# Design review: a minibinder for a Streptomyces DUF7683 protein

The starting design is a 94-residue minibinder of helices and strands, and the model cannot say with confidence how it sits on its target, a DUF7683 domain-containing protein from Streptomyces. All structures and binding outcomes here are computed predictions, not laboratory measurements.

Target sequence: MMMVNRKIYAFSKEDESFVNEIQVPEVSPQVLADVLQVNVENVDYVHDIGPAQALFLERLTGQSLDLTRFDYQLTTLGDDDPEAG

Starting design: MNKKELEELIELIKRYIEELMKLGGGIAVVEIPKEEISEDNLEEVLASLIRFIKRKHPNGLQGVLIQRPDPDLTIVTITIGEAIITIVVEKENN

Co-folded model of the target and the binder:
């Protein structure tokens, strides 16, 4: 069974470098689609995180998102090894 | 892999992406010996490519898939419209 793994990647607006990643806990695809304002079949694409999305994602992850200093992208990664350790 | 080598790798893959986008699609495979790239290196490569793609082709990036069929093999597939970049990290046999 393939599992999806969602992460938020942070990039510095100052020098465009990768800063860190934030693990996103499991969330309903439909809930995420509503937050992203996309159809549910498109939730696994890469999405920029704007202020409206950040409010939800800060609550979901427990991490602060500083949109004045960083660009954030929600990325969904397929992990093709859900049954093996 | 030192920082200069890593930047050269990232730039090489960016050129492959741009060539595939100019052609309207296709598949490029990049093979990297596992001994030459750390997990931190690979993550920096992925994050940098994702940002590049979003900047240059904002509506094109469809997904990133990471597969680890065994401990010595990692396959990353990046889909950008009709273009596919496959990065294969595997242990050399010698």
């Amino acid at each position: 069974m393939m599992m999806v793994n969602r992460k938020i990647y942070a990039f510095s607006k100052e020098d465009e470098s990768f800063v860190n990643e934030i693990q996103v806990p499991e969330v309903s695809p439909q809930v995420l689609a509503d937050v992203l304002q996309v159809n549910v079949e498109n939730v696994d694409y890469v999405h920029d995180i704007g202020p409206a999305q950040a409010l939800f994602l800060e609550r979901l992850t427990g991490q602060s998102l500083d949109l004045t200093r960083f660009d954030y992208q929600l990325t969904t990664l397929g992990d093709d090894d859900p049954e093996a350790g | 892999m030192n920082k200069k080598e890593l930047e050269e790798l990232i730039e090489l893959i960016k050129r492959y992406i741009e060539e595939l986008m100019k052609l309207g699609g296709g598949i490029a495979v990049v093979e990297i010996p596992k001994e030459e790239i750390s997990e931190d290196n690979l993550e920096e490569v992925l994050a940098s490519l994702i940002r590049f793609i979003k900047r240059k082709h904002p509506n094109g990036l469809q997904g990133v898939l990471i597969q680890r069929p065994d401990p010595d093999l990692t396959i990353v597939t990046i889909t950008i419209g009709e273009a596919i970049i496959t990065i294969v990290v595997e242990k050399e046999n010698n």

Each variant is made from, and compared with, the best design so far, called the parent. Residues belong to the binder unless marked as the target's.

## Strand 2 and helix 2

L65D replaces a leucine on strand 2 with aspartate. The parent has no settled placement, so the leucine has no assignable partners. According to the structural model, the change leaves binding about the same. The variant's placement is also uncertain, so contacts offer no explanation, and L65 stays.

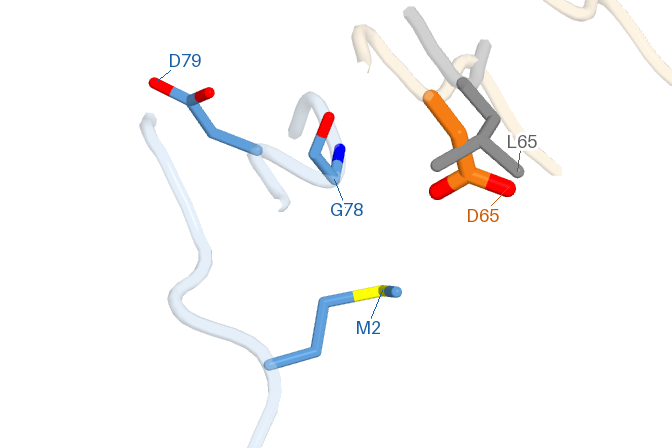
L65D with target M2, G78 and D79, showing the old side chain in gray, the new one in orange and target residues in blue. Throughout, dashed lines are the polar contacts of just the one model drawn; the description keeps to bonds found in a majority of the models.

V64I adds a methylene group to the neighboring valine, whose partners are likewise unknown. Set against the parent, its predicted binding is judged equivalent. The binder still lacks a definite position, and this conservative change is not kept.

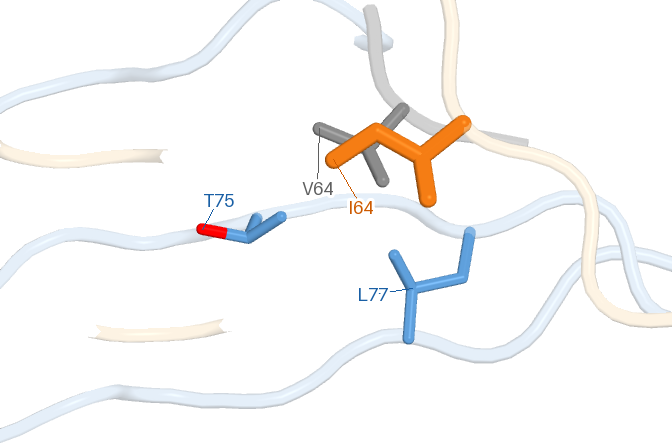
V64I with target T75 and L77.

K54L exchanges a lysine on helix 2, also without defined contacts, for hydrophobic leucine. Following this change, the binder is predicted to bind more weakly. The lysine's charge or hydrogen bonding may be useful, but neither complex is reliable enough to show how. K54 stays.

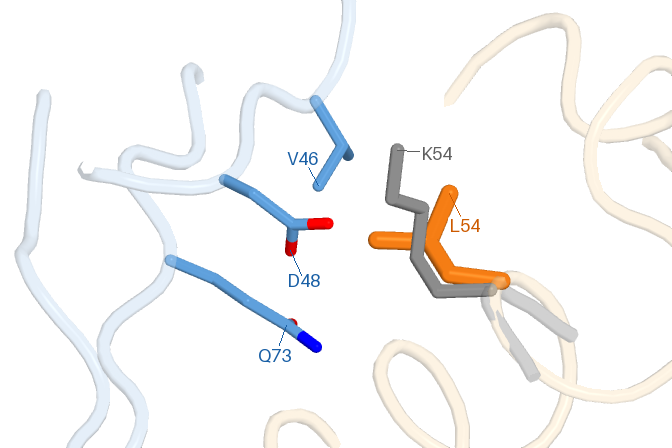
K54L with target V46, D48 and Q73.

E43R reverses a charge earlier in the same helix, where the glutamate has no established partner. This variant is expected to bind less tightly than the parent. Its placement remains unresolved, so no particular contact can be blamed, and E43 stays.

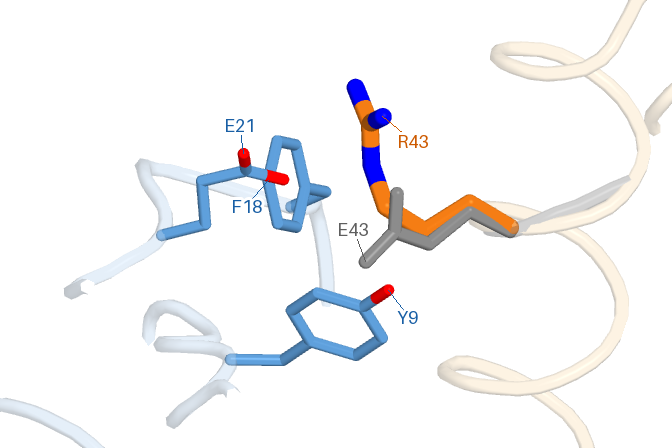
E43R with target Y9, F18 and E21, the old binder superimposed on the new pose.

## The loop leading into strand 2

L61K puts lysine in place of a loop leucine that has no assignable contacts. In the model, the change increases binding. The binder now takes a defined position, with K61 resting against target Y45. Lysine can lay its methylene groups along an aromatic ring while its charged tip meets the ring face or water, which may explain the gain. L61K is carried forward.

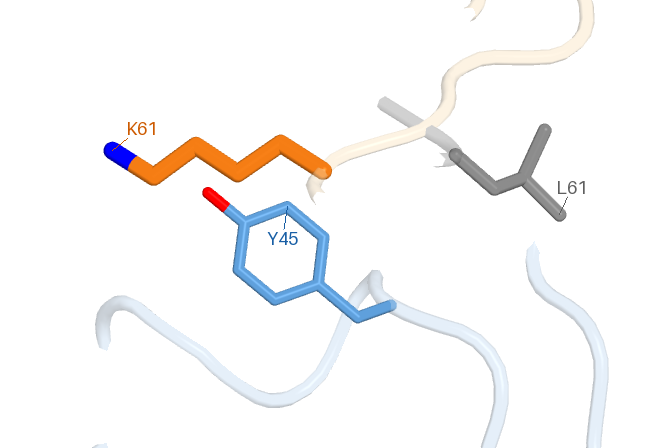
L61K with target Y45, the old binder superimposed on the new pose.

K61A cuts that lysine, which lies against target Y45, back to a methyl group. Compared with the new parent, its predicted binding is judged worse. The binder's placement becomes uncertain again, plausibly because alanine offers the tyrosine neither reach nor charge. K61 stays.

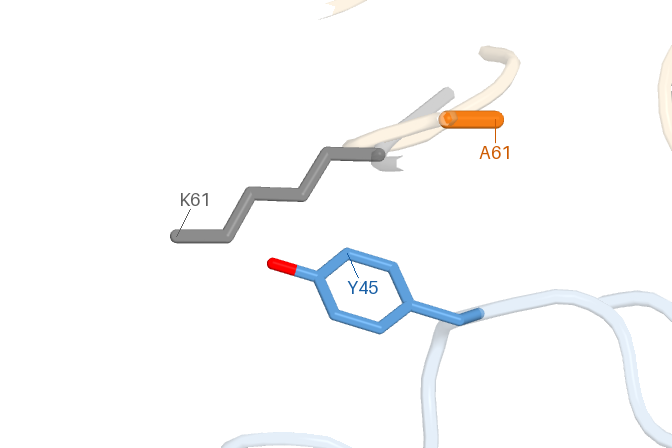
K61A with target Y45, the variant superimposed on the parent's pose.

V64Y introduces an aromatic ring where valine touches target L77 and makes a backbone hydrogen bond with target G78. After this change, the binder is predicted to bind about as strongly as before. Tyrosine keeps both interactions, suggesting that there is room for a larger side chain but little reward for it. V64 stays.

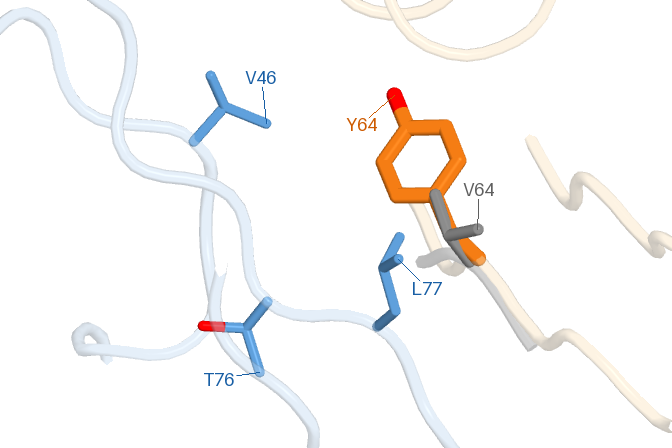
V64Y with target V46, T76 and L77.

K61M replaces the lysine beside target Y45 with a similarly flexible but uncharged chain. According to the model, this decreases binding, and the complex loses its definite arrangement. Since leucine, alanine and methionine all trail lysine, the charged amine probably contributes something that hydrocarbon contact alone cannot. The parent is retained.

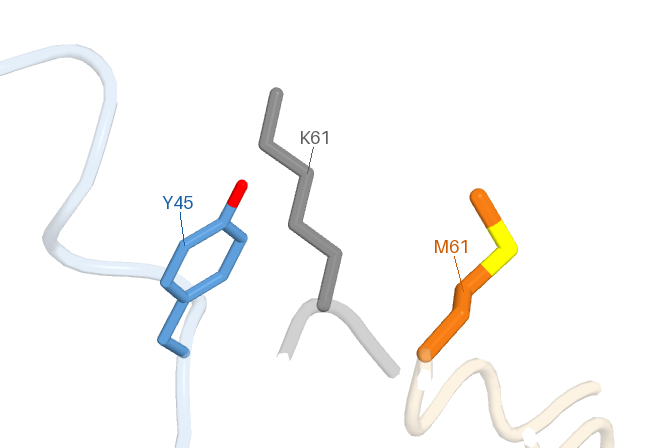
K61M with target Y45.

## The face of helix 2 and the strands

K54E reverses the charge of a lysine that, in this parent, leans on target V46 and hydrogen-bonds to its backbone. The variant's computed binding is judged worse, and it has no dependable placement. Glutamate cannot donate that hydrogen bond, nor could the earlier leucine, so a donor appears useful here. Nearby target D48 may also repel an acid. K54 stays.

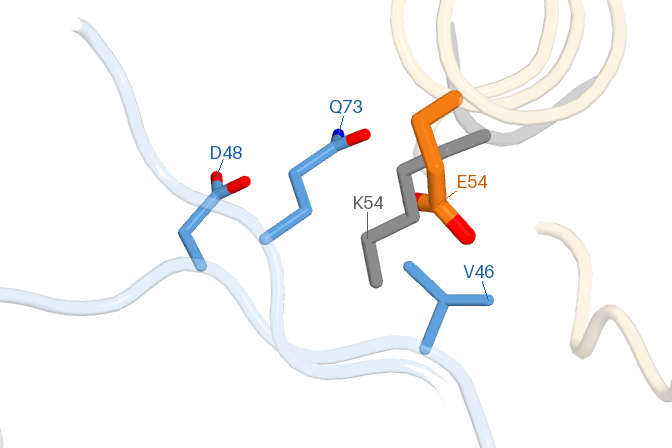
K54E with target V46, D48 and Q73.

E43F removes a glutamate that forms a salt bridge with target K7, hydrogen-bonds to target Y9, and touches both that tyrosine and the like-charged target E21. With phenylalanine, the binder is predicted to bind more weakly, and its position is no longer clear. Together with E43R, this suggests that the carboxylate's polar partners outweigh any repulsion from its acidic neighbor. E43 stays.

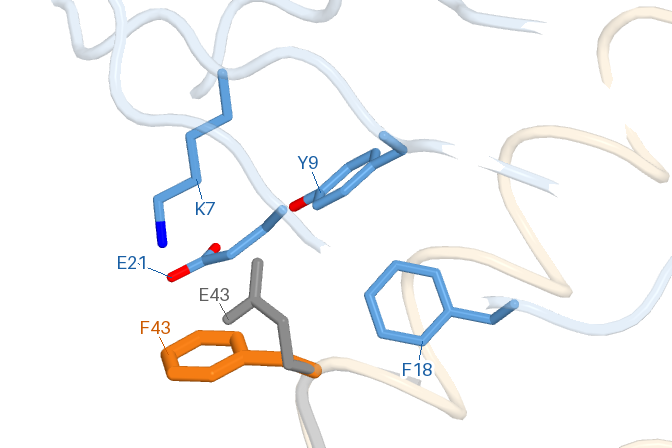
E43F with target K7, Y9, F18 and E21, the variant superimposed on the parent's pose.

T79R places arginine on strand 3, where threonine makes no consistent contact with the target. The variant is expected to bind less tightly than the parent, and it cannot be placed reliably. Interface contacts do not explain this, though losing a strand-favoring threonine could disturb the binder's own fold. T79 stays.

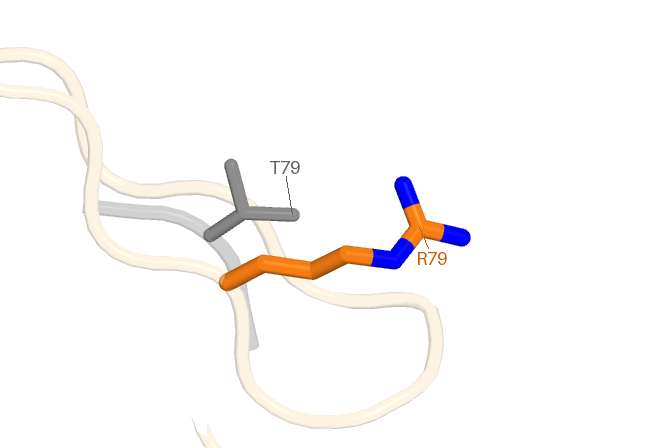
T79R, with no target residue near enough to be drawn.

R51N shortens an arginine on helix 2 that lies against target F11 and Q73 and forms a salt bridge with target D71. The model indicates that the change decreases binding, leaving the complex poorly defined. Asparagine has no charge to pair with the aspartate and is probably too short to cover the same surface. R51 stays.

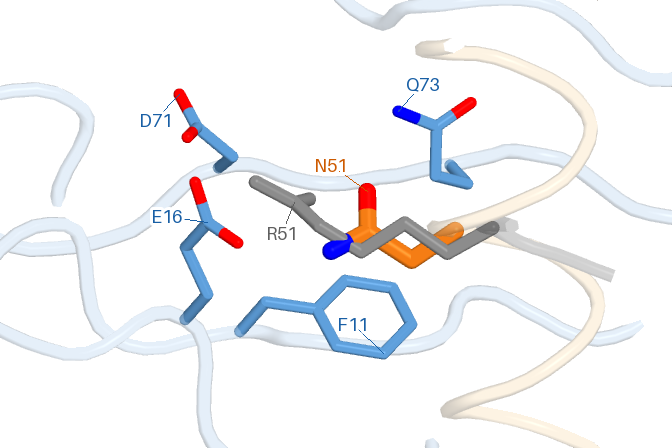
R51N with target F11, E16, D71 and Q73.

V64E puts an acid on strand 2, where valine meets target L77 and pairs through its backbone with target G78. Against the parent, its predicted binding is judged far worse, and no clear binding position survives. Isoleucine and tyrosine are each tolerated in their own parents, so the likely cost is pressing a charge against a nonpolar patch. V64 stays.

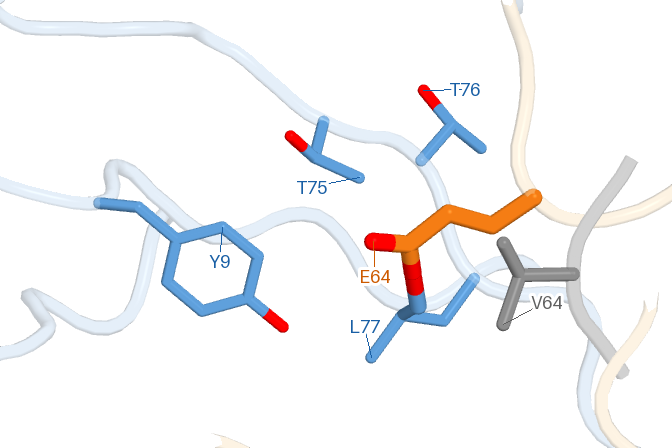
V64E with target Y9, T75, T76 and L77.

## Helix 2, from the target's tail to its sheet

E39K reverses the charge of a glutamate early in helix 2 that has no lasting target contact. Following this change, the binder is predicted to bind far more strongly. K39 touches target G85, while R68, in a binder loop, gains salt bridges with target D79 and D80 and a hydrogen bond to the backbone of target D81. The contact between K61 and target Y45 is lost.

The lysine's own contact seems too modest for so large a gain. More probably, exchanging a negative charge for a positive one helps the target's acidic C-terminal tail settle against the binder. E39K is carried forward alongside L61K.

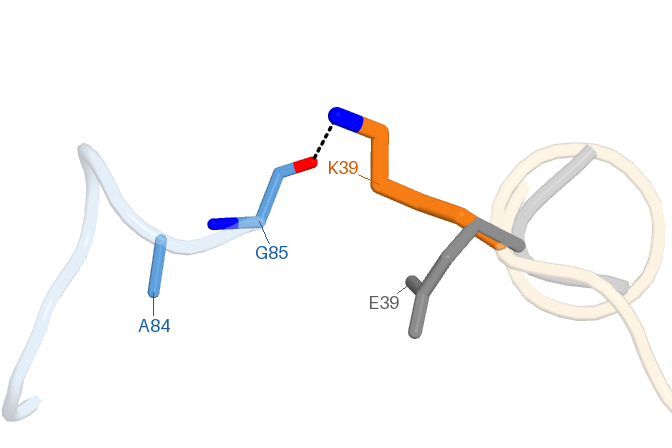
E39K with target A84 and G85.

I50L moves the branch point of a hydrophobic side chain that sits against target V46 and T75. This variant is modelled as binding more tightly than the parent. Leucine keeps the same partners, while K54 gains a hydrogen bond to the backbone of target V46, and K61 and Q62 come against target Y45. Leucine's shape may let the helix and following loop seat more closely. The parent becomes E39K+I50L+L61K.

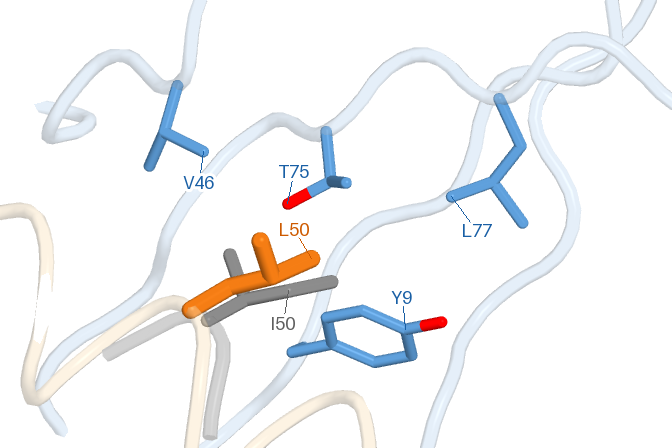
I50L with target Y9, V46, T75 and L77.

S48Q lengthens a serine that only grazes target F11 and F18. According to the model, the change greatly decreases binding. Glutamine does contact target F11 and hydrogen-bond to the backbone of target E16, but R68 loses its salt bridge with target D80. The added bulk may shift the binder at the expense of its hold on the tail, although the contacts only partly explain so large a drop. S48 stays.

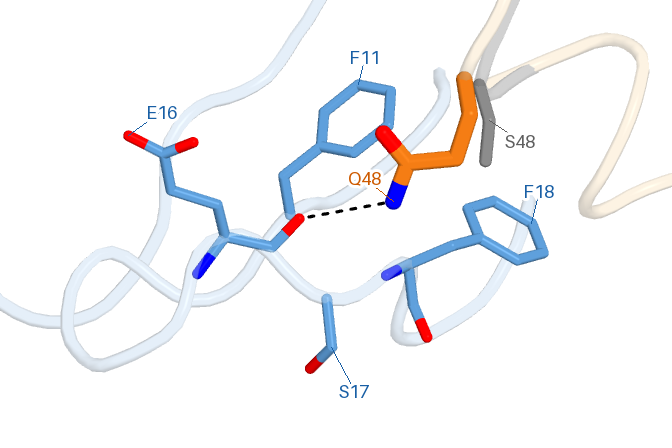
S48Q with target F11, E16, S17 and F18.

## The loop and strand 2 against the target

K61W substitutes tryptophan for the lysine resting on target Y45. Its predicted binding is judged worse than the parent's. Although two aromatic rings could in principle stack, tryptophan finds no stable target contact. This fits the other results at this position, which suggest a preference for a flexible, positively charged side chain. K61 stays.

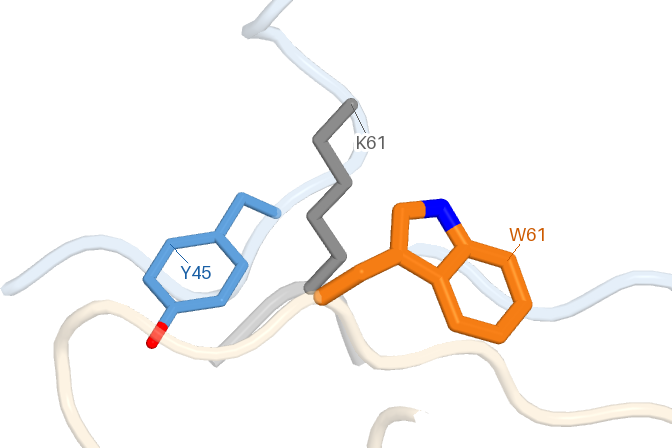
K61W with target Y45.

L65Y replaces a leucine that touches target M2 and G78. With this change, the binder is expected to bind about as strongly as before. Tyrosine keeps only the contact with target M2. The position seems permissive, in keeping with L65D, although that comparison involves a parent with no settled placement. L65 stays.

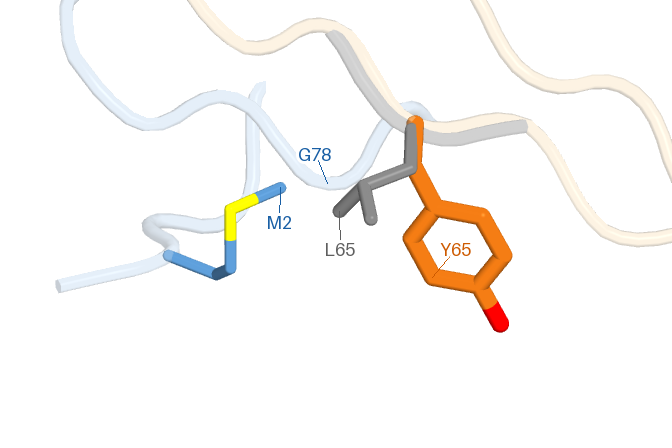
L65Y with target M2 and G78.

Q62I puts a branched hydrophobic residue near the start of strand 2, where glutamine lies against target Y45 and V46. The variant is predicted to bind far less tightly than the parent. Isoleucine touches target V46 and makes a backbone hydrogen bond with it, but no longer meets target Y45.

Elsewhere, K54 moves its packing from target V46 to target D48, I66 gains contact with target L77 as L46 loses it, and R51 parts from target Q73. A reasonable inference is that the strand draws closer while helix 2 loses its fit. Q62 stays.

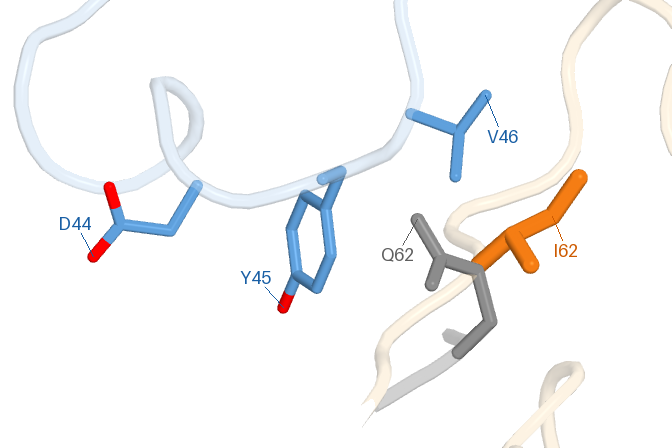
Q62I with target D44, Y45 and V46.

## The interface as a whole

The best design overall is E39K+I50L+L61K. Its predicted binding is far better than that of the starting design, and its interface is modelled with confidence.

Final design: MNKKELEELIELIKRYIEELMKLGGGIAVVEIPKEEISKDNLEEVLASLLRFIKRKHPNGKQGVLIQRPDPDLTIVTITIGEAIITIVVEKENN

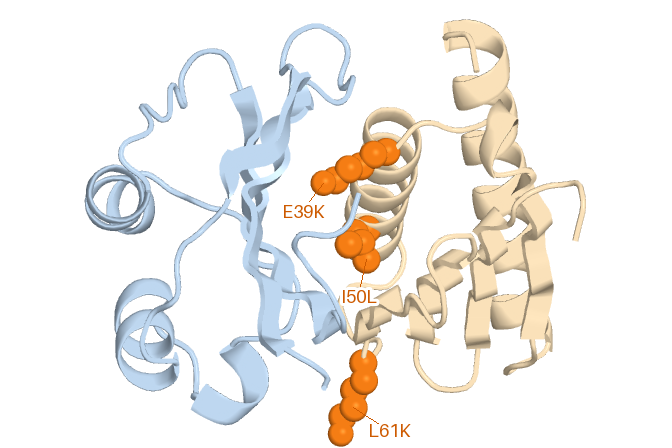
The final complex, with the target in pale blue, the binder in pale orange and the side chains changed by E39K+I50L+L61K as orange spheres.

The predictions favor a helix with a nonpolar center laid across the target's sheet. L46 meets target L77, A47 fits against target Y9, F11 and F18, and position 50, better as leucine than isoleucine, covers target V46 and T75. Around this center they favor matched polar groups: an acid at 43 for target K7 and Y9, arginine at 51 for target D71 and F11, and lysine at 54 for the backbone of target V46. E44 also touches target F18 and R55 pairs with target E16, though these, like L46 and A47, are untested by substitution.

Along the target's last strand and acidic tail, the predictions favor backbone pairing supported by positive charge. V64 and I66 supply the backbone hydrogen bonds, R68 pairs with target D79 and D80, and lysine is much preferred to glutamate at 39. Beside target Y45, they favor lysine at 61 and glutamine at 62. Positions 64 and 65 both accept tyrosine without benefit.

The predictions most strongly disfavor an acid at 39 or 64, glutamine in place of the small serine at 48, and isoleucine at 62. Positive charge is not favored everywhere, as arginine at 43 and 79 shows. A new local hydrogen bond is also a poor trade, in these predictions, when it comes with lost contacts along the helix or the target's tail.